Designing a minibinder against a bacterial RidA family protein

The most distinctive residue of this site was a phenylalanine, set in a loop just after a run of prolines. Nearby lay a helix bearing arginines and aspartates, followed by a polar loop. The target was a bacterial RidA family protein, and the binder was a helical miniprotein of 87 residues. All structures and binding effects described here were predicted by computation, and none was measured.

Target sequence: MTASRQIKYINPDTMPPPFGYTNVVEVRNGRMIYISGQVALNRDGQIVGIGDLAAQTKQVFENIKAALEAAEASFDDVVKFTFFLTDISQIQVVRDIRDTYINTANPPASSAVEVRRLVNEHFLIEIEAIAAGKL

Starting binder sequence: SVMAKLFRLYREIVKGVREVQENDTPPEDIRKLIRATKKLLRLARKRLREVKKRGAGSPQAKVQIDQLEDMIRMLKYFIEQLEKALQ

Predicted starting complex, target first:
């Protein structure tokens, strides 16, 4: 009965081309899904990959996957990521793992920043996500 | 400029990859896109070497290096995706 969800991926030629993200992601008729920032904790509340950004990043994406599944969505429905790292010089490690989860031809919008510290000193990365589910 | 040309070619590659992922693209058109993507990869690597030789210290040169490294990473990934689509 409702109109179907539409997601548009827009990279105007009046902006520099993005690499691995989309400049503008527009949603119409979508169910808004906000996923709290995920850190490298497994299901049992244990820190995964102390001192190991790649292991932490994978655990974070697996947590986001679980959150998406709980909302009856997938990574194809993610419209925005925000990445918080304690060492932005390592961003390429994160990008490489991200690209195993997303559609790189139609990637989400993205922000990535360095922070002095996350809520626990052993967390090297936190990722929050916004998705647009089907109604 | 050289970068503007590379950016224009890159946008066309991204459009093509999206088309392959969203439609039934004939295998010969996929092969053509792989060839164009590999050509752009060679051009980007050449430009990266040129920028690094001329002095990577200026802020503009650092930005171009970052952009070229990002472009090269994406082009390598697109080649992998396109080759899988032929399998």
């Amino acid at each position: 009965m409702t109109a179907s969800r539409q997601i548009k991926y827009i990279n105007p030629d009046t902006m520099p081309p993005p690499f691995g993200y989309t400049n503008v992601v527009e949603v119409r008729n979508g169910r808004m899904i906000y996923i709290s920032g995920q850190v490298a904790l497994n299901r049992d509340g244990q820190i995964v990959g102390i001192g190991d950004l790649a292991a932490q990043t994978k655990q974070v994406f697996e947590n986001i996957k679980a959150a998406l599944e709980a909302a009856e969505a997938s990574f194809d429905d993610v419209v925005k990521f925000t990445f918080f790292l304690t060492d932005i010089s390592q961003i390429q490690v994160v990008r490489d793992i991200r690209d195993t989860y997303i559609n790189t031809a139609n990637p989400p919008a993205s922000s990535a920043v360095e922070v002095r510290r996350l809520v626990n000193e052993h967390f090297l990365i936190e990722i929050e996500a916004i998705a647009a589910g089907k109604l | 400029s050289v970068m503007a040309k590379l950016f224009r070619l890159y946008r066309e590659i991204v459009k093509g990859v999206r088309e392959v992922q969203e439609n039934d693209t004939p295998p010969e058109d996929i092969r053509k896109l792989i060839r164009a993507t590999k050509k752009l990869l060679r051009l980007a690597r050449k430009r990266l070497r040129e920028v690094k030789k001329r002095g990577a210290g200026s802020p503009q040169a650092k930005v171009q290096i970052d952009q070229l490294e990002d472009m090269i990473r994406m082009l390598k990934y697109f080649i992998e995706q396109l080759e899988k689509a032929l399998q």

The binder's first helix ran past the target's P17, F19 and N106, while its third helix met F19 and the stretch from Q92 to T104. Each step edited the incumbent, meaning the best design so far, and was compared with it.

Step 1 made the edits Y10F and Q67L, at binder residues in the first and third helices that both rested against the target's F19. The pair was predicted to be damaging. No reliable binding pose emerged, so the new contacts were unknown. Both edits removed polar groups, which suggested that simply making the surroundings of F19 greasier was not enough.

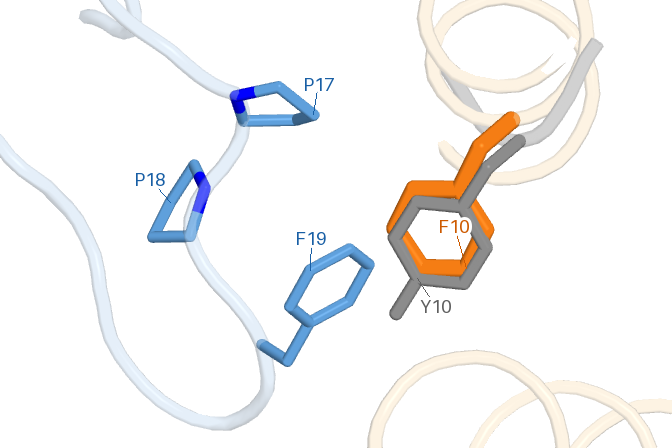
Y10F near the target's P17, P18 and F19, with the old side chain in gray, the new one in orange and target residues in blue. Throughout, dashed lines are the polar contacts of just the one model drawn; the text goes by what most predictions agree on, which may be fewer bonds.

Step 2 tried M71F alone, replacing a third-helix methionine that lay against the target's F19. The modelled interaction got weaker, and the binder could not be placed with confidence. A rigid ring may have fitted poorly where a flexible chain could bend around the target's phenylalanine.

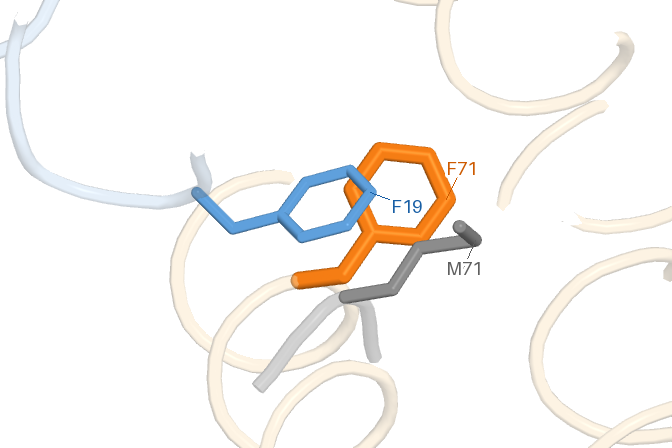
M71F beside the target's F19.

Step 3 combined R11I, E22N and D70V. The binder's R11 had hydrogen-bonded to the target's M15 backbone and leaned on P17, E22 had hydrogen-bonded to N106, and D70 had touched F19 while forming a salt bridge with R95. Together the edits were predicted to be damaging, and the pose was uncertain. Isoleucine and valine could not supply the polar bonds they replaced, though no single edit could be blamed.

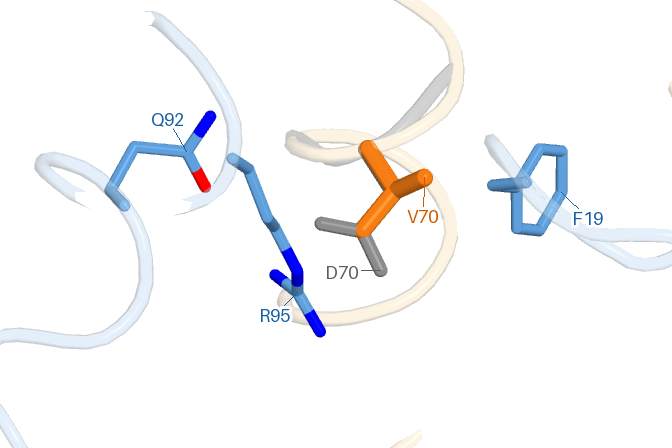
D70V with the target's F19, Q92 and R95, the variant overlaid on the earlier design's pose.

Step 4 introduced R11G, R18N and E22T along the first helix, where R11 had held the target's M15 and P17, and both R18 and E22 had hydrogen-bonded to N106. This gave a weaker modelled interaction with no dependable pose. Shorter side chains may have lost their reach, and glycine may also have loosened the helix.

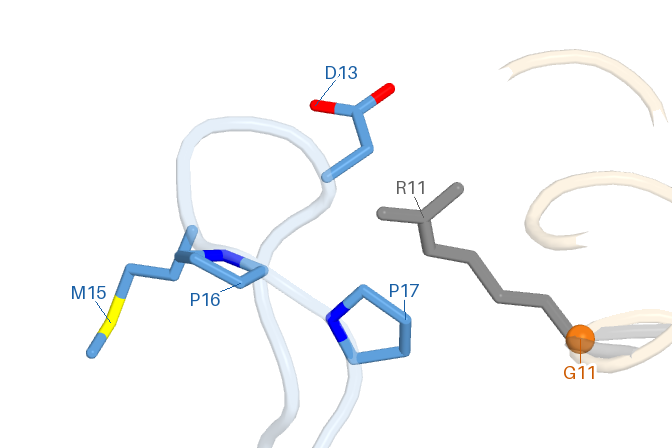
R11G with the target's D13, M15, P16 and P17, the variant superposed on the earlier design's pose.

Step 5 brought M71P and R73I into the third helix. M71 had touched the target's F19, while R73 had lain along Q92 and R95 and paired with D99, close to the positive charges of R95 and R98. The prediction was that the edits were damaging, and it offered no trustworthy pose. Proline lacks the backbone hydrogen that a helix needs, so distortion was plausible, as was a cost from losing the salt bridge.

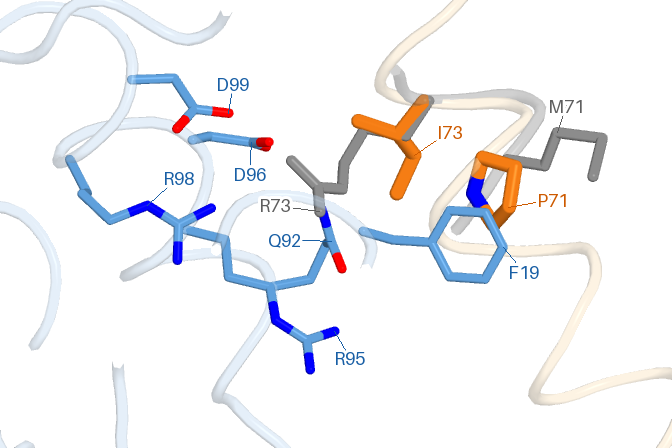
R73I and M71P, placed on the earlier design's pose, with the target's F19, Q92, R95, D96, R98 and D99.

Step 6 joined F7S, V17I and F78M. The binder's F7 had covered the target's P17, whereas V17 and F78 had only grazed A105 and T104, respectively. The modelled interaction weakened, and the docking was unsettled. Aromatic rings sit well against proline, making the loss of F7 a reasonable suspect, although it was never tested alone.

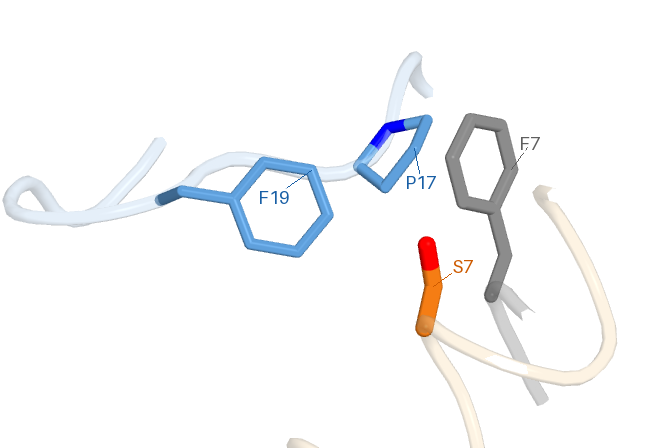
F7S near the target's P17 and F19.

Step 7 tested Y10W, D70N and F78V. Y10 and D70 had flanked the target's F19, with D70 also paired to R95, and F78 had brushed T104. The set was predicted to be damaging, with no convincing arrangement of the complex. Tryptophan may have crowded the loop, but its effect could not be separated from the other edits.

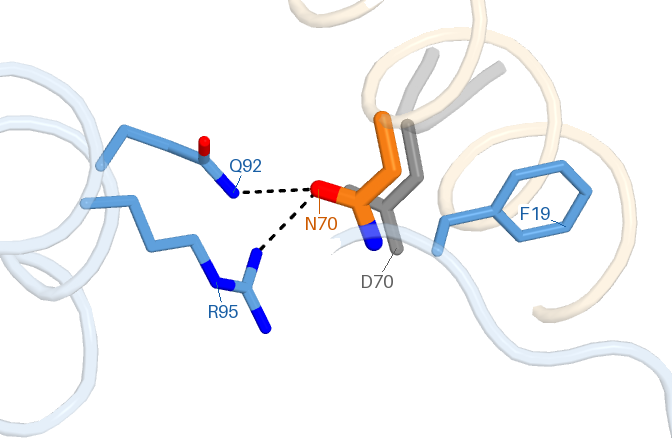
D70N among the target's F19, Q92 and R95.

Step 8 made V14H, M74Y and Q81L. The binder's V14 had skimmed the target's A105, M74 had lain over F19 and G20, and Q81 had had no lasting contact. The modelled interaction got stronger, and this design became the incumbent.

The new Y74 kept the contacts with F19 and G20, extended to D99 and T104, and hydrogen-bonded to R98 and D99. H14 bonded to the A105 backbone, while L81 lightly met T104 and A105. Elsewhere, the binder's Y10 reached P17, R18 bonded to the backbone of the target's Y9, and Q21 bonded to N103, while E22 let go of N106. Tyrosine seemed suited to spanning a nonpolar loop and a charged helix, having both a ring and a hydroxyl, but the credit belonged to the three edits jointly.

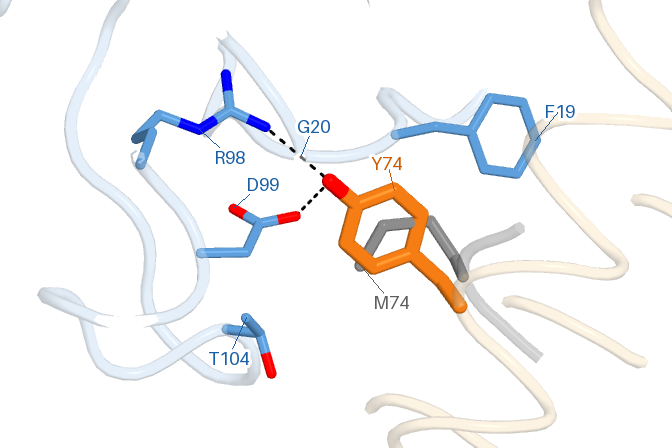
M74Y with the target's F19, G20, R98, D99 and T104.

Step 9 examined R11Y. In the incumbent, the binder's R11 formed a salt bridge with the target's D13 besides its contacts with M15 and P17. The edit was predicted to be damaging. Tyrosine lay against the target's N11, D13 and P17 and bonded to the P12 and M15 backbones, but the salt bridge was gone. The binder's Y74 also lost T104, and R73 came near the like charge of R95. A wider set of contacts apparently did not repay the lost charge and these shifts.

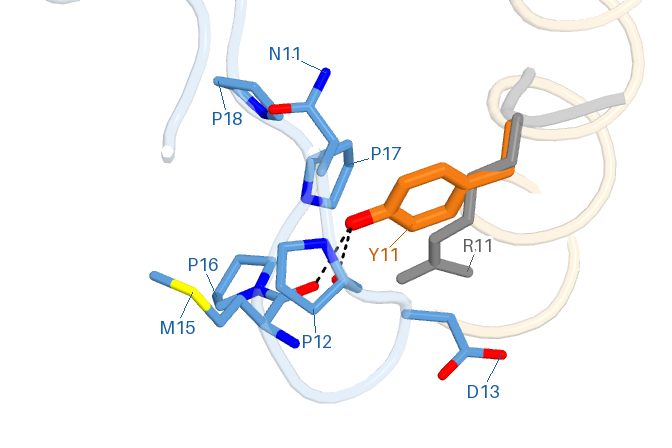
R11Y along the target's loop residues N11, P12, D13 and M15 through P18.

Step 10 was R73A. The binder's arginine had formed salt bridges with the target's D96 and D99 and bonded to the R95 backbone, while sitting near R98. The modelled interaction became weaker. Alanine made no persistent contact, and the binder's H14 and R18 lost contacts too, although Q21, E22 and Y77 gained some. Pairing with the aspartates had probably outweighed any repulsion from R98.

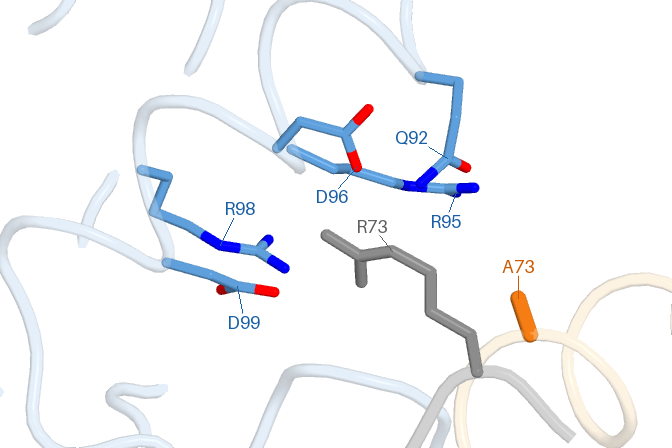
R73A facing the target's Q92, R95, D96, R98 and D99.

Step 11 tried R18Q, at a first-helix residue that had bonded to the backbone of the target's Y9 and rested on A105 and N106. This edit was predicted to be advantageous and was carried forward. Glutamine hydrogen-bonded to the A105 backbone and to N106, and the binder's F78 settled against A105. An amide can both donate and accept hydrogen bonds, and at this length it seemed to match the polar loop better than arginine had.

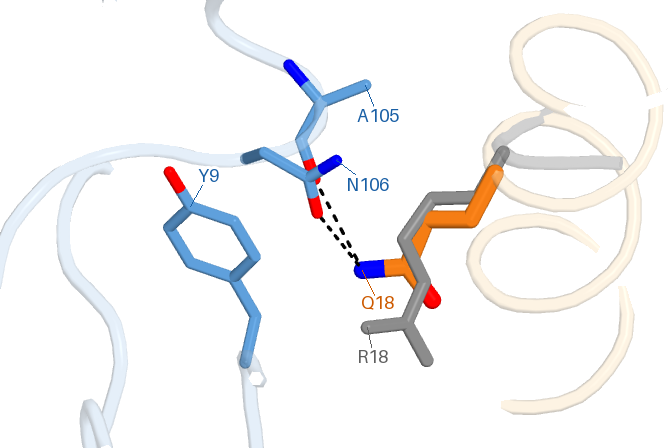
R18Q with the target's Y9, A105 and N106.

Step 12 paired Y10I with Y74L. The binder's Y10 had rested on the target's P17 and F19, and Y74 had stretched from F19 and G20 to R98, D99 and T104. The modelled interaction got much weaker, and no credible pose remained. Both aromatic rings beside F19 were gone, along with the hydroxyl at position 74, and smaller aliphatic chains probably could not substitute. How the loss was divided between the edits was unknown.

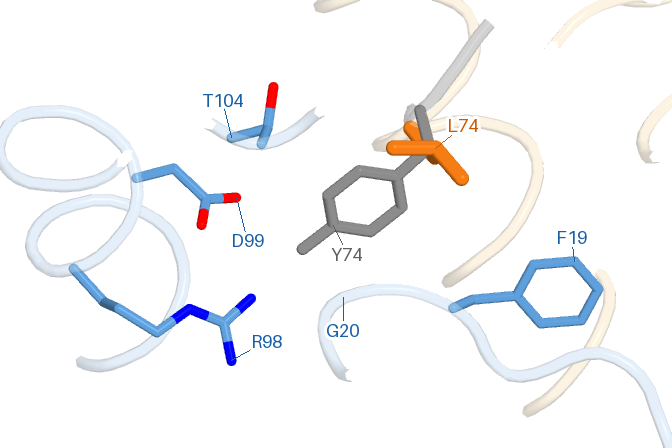
Y74L with the target's F19, G20, R98, D99 and T104.

Step 13 made H14L and Y77E. H14 had bonded to the target's A105 backbone, and Y77 had lain against D99 and T104. The combination was predicted to be damaging. Leucine touched A105 without the hydrogen bond, while glutamate touched and bonded to T104 but put a negative charge near D99. The binder's F7 gained F19 and Q18 drew against A105, but Y10 lost P17. Either the missing backbone bond or the repulsion could have explained the result.

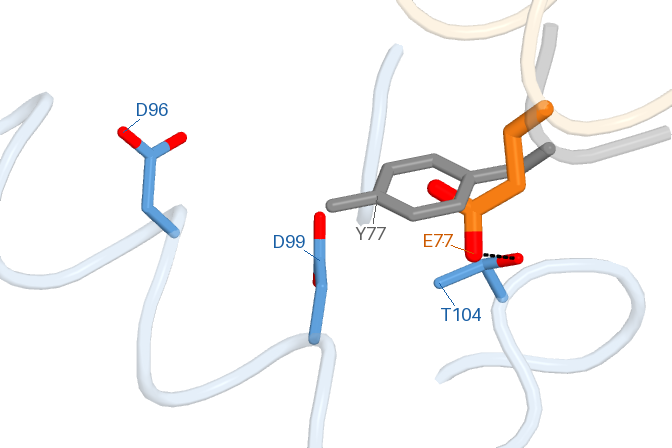
Y77E near the target's D96, D99 and T104.

Step 14 tested K39R in the binder's second helix, where the lysine had made no regular contact with the target. The edit was predicted to be tolerated, and the incumbent stayed. Arginine found no partner either, as might be expected of a conservative exchange away from the interface.

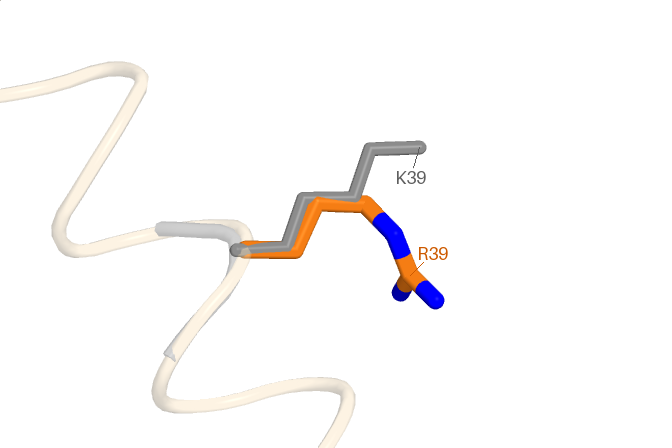
K39R, with no target residue near enough to be drawn.

Step 15 combined D70Q and Y77K in the third helix. D70 had touched the target's F19 and paired with R95, and Y77 had lain against D99 and T104. The modelled interaction grew stronger, so both edits entered the incumbent. Glutamine kept the F19 contact and exchanged the salt bridge for a hydrogen bond to Q92. Lysine stayed against D99 and T104, while the binder's F78 lost A105. A positive charge near D99 may have helped, consistent with step 13, but no salt bridge appeared there and neither edit was tested alone.

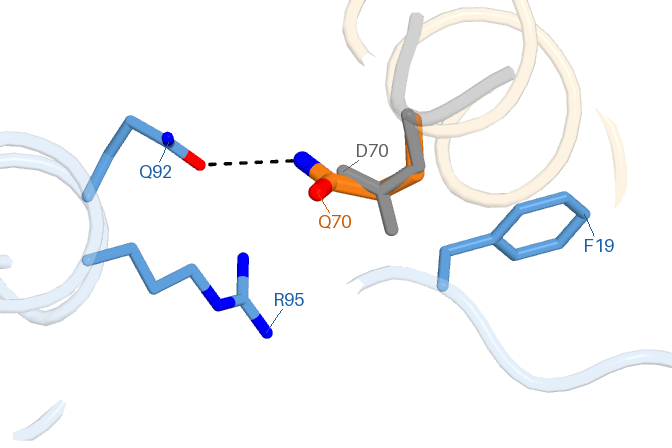
D70Q with the target's F19, Q92 and R95.

Step 16 made L9Q and V63L, in the binder's first and third helices, where neither residue had engaged the target steadily. The modelled interaction was essentially unchanged, and the edits were not kept. Both new side chains also stayed clear of the target. The binder's R73 traded its Q92 contact for a bond to the R95 backbone, and L81 met A105, shifts that apparently mattered little overall.

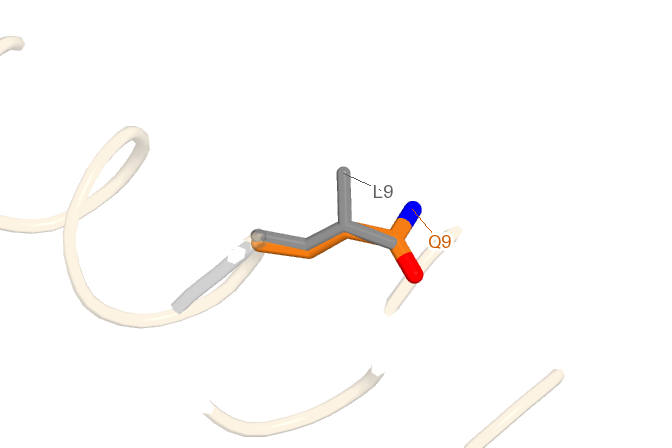
L9Q, with no target residue within drawing range.

The best design overall came from step 15 and carried V14H, R18Q, D70Q, M74Y, Y77K and Q81L. Its modelled interaction was far stronger than that of the start, and its interface was predicted with confidence.

Final binder sequence: SVMAKLFRLYREIHKGVQEVQENDTPPEDIRKLIRATKKLLRLARKRLREVKKRGAGSPQAKVQIDQLEQMIRYLKKFIELLEKALQ

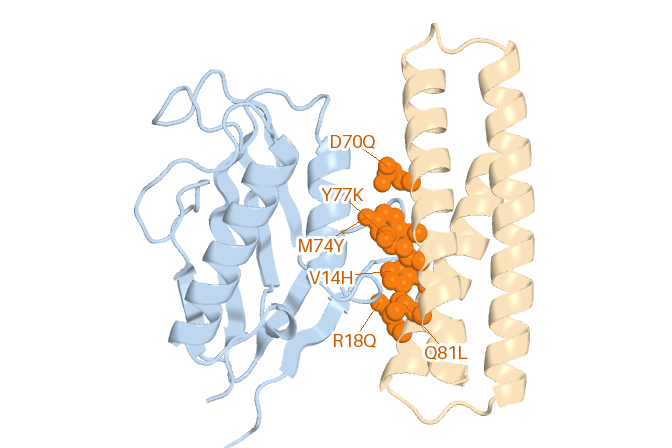
The whole final complex, with the target in pale blue, the binder in pale orange and side chains that differ from the start as orange spheres.

The predictions favored a binder that enclosed the target's P17 and F19, using aromatic rings at positions 7 and 10, a flexible methionine at 71 and a tyrosine at 74 that also bonded to R98 and D99. Along the target's N103 to N106 loop, they favored neutral hydrogen-bonding side chains, with histidine at 14 and glutamines at 18 and 21. Arginine was preferred at 11, by the M15 backbone, and at 73, facing the helix's aspartates. Glutamine at 70 and lysine at 77 were favored as a pair.

The predictions argued against replacing either of those arginines or putting a ring at 71. With less certainty, because the edits came in groups, they also disfavored aliphatic replacements for the tyrosines at 10 and 74, a small residue at 7, an acid near the target's D99, and glycine or proline within the contacting helices. The edits tried away from the interface brought no predicted benefit.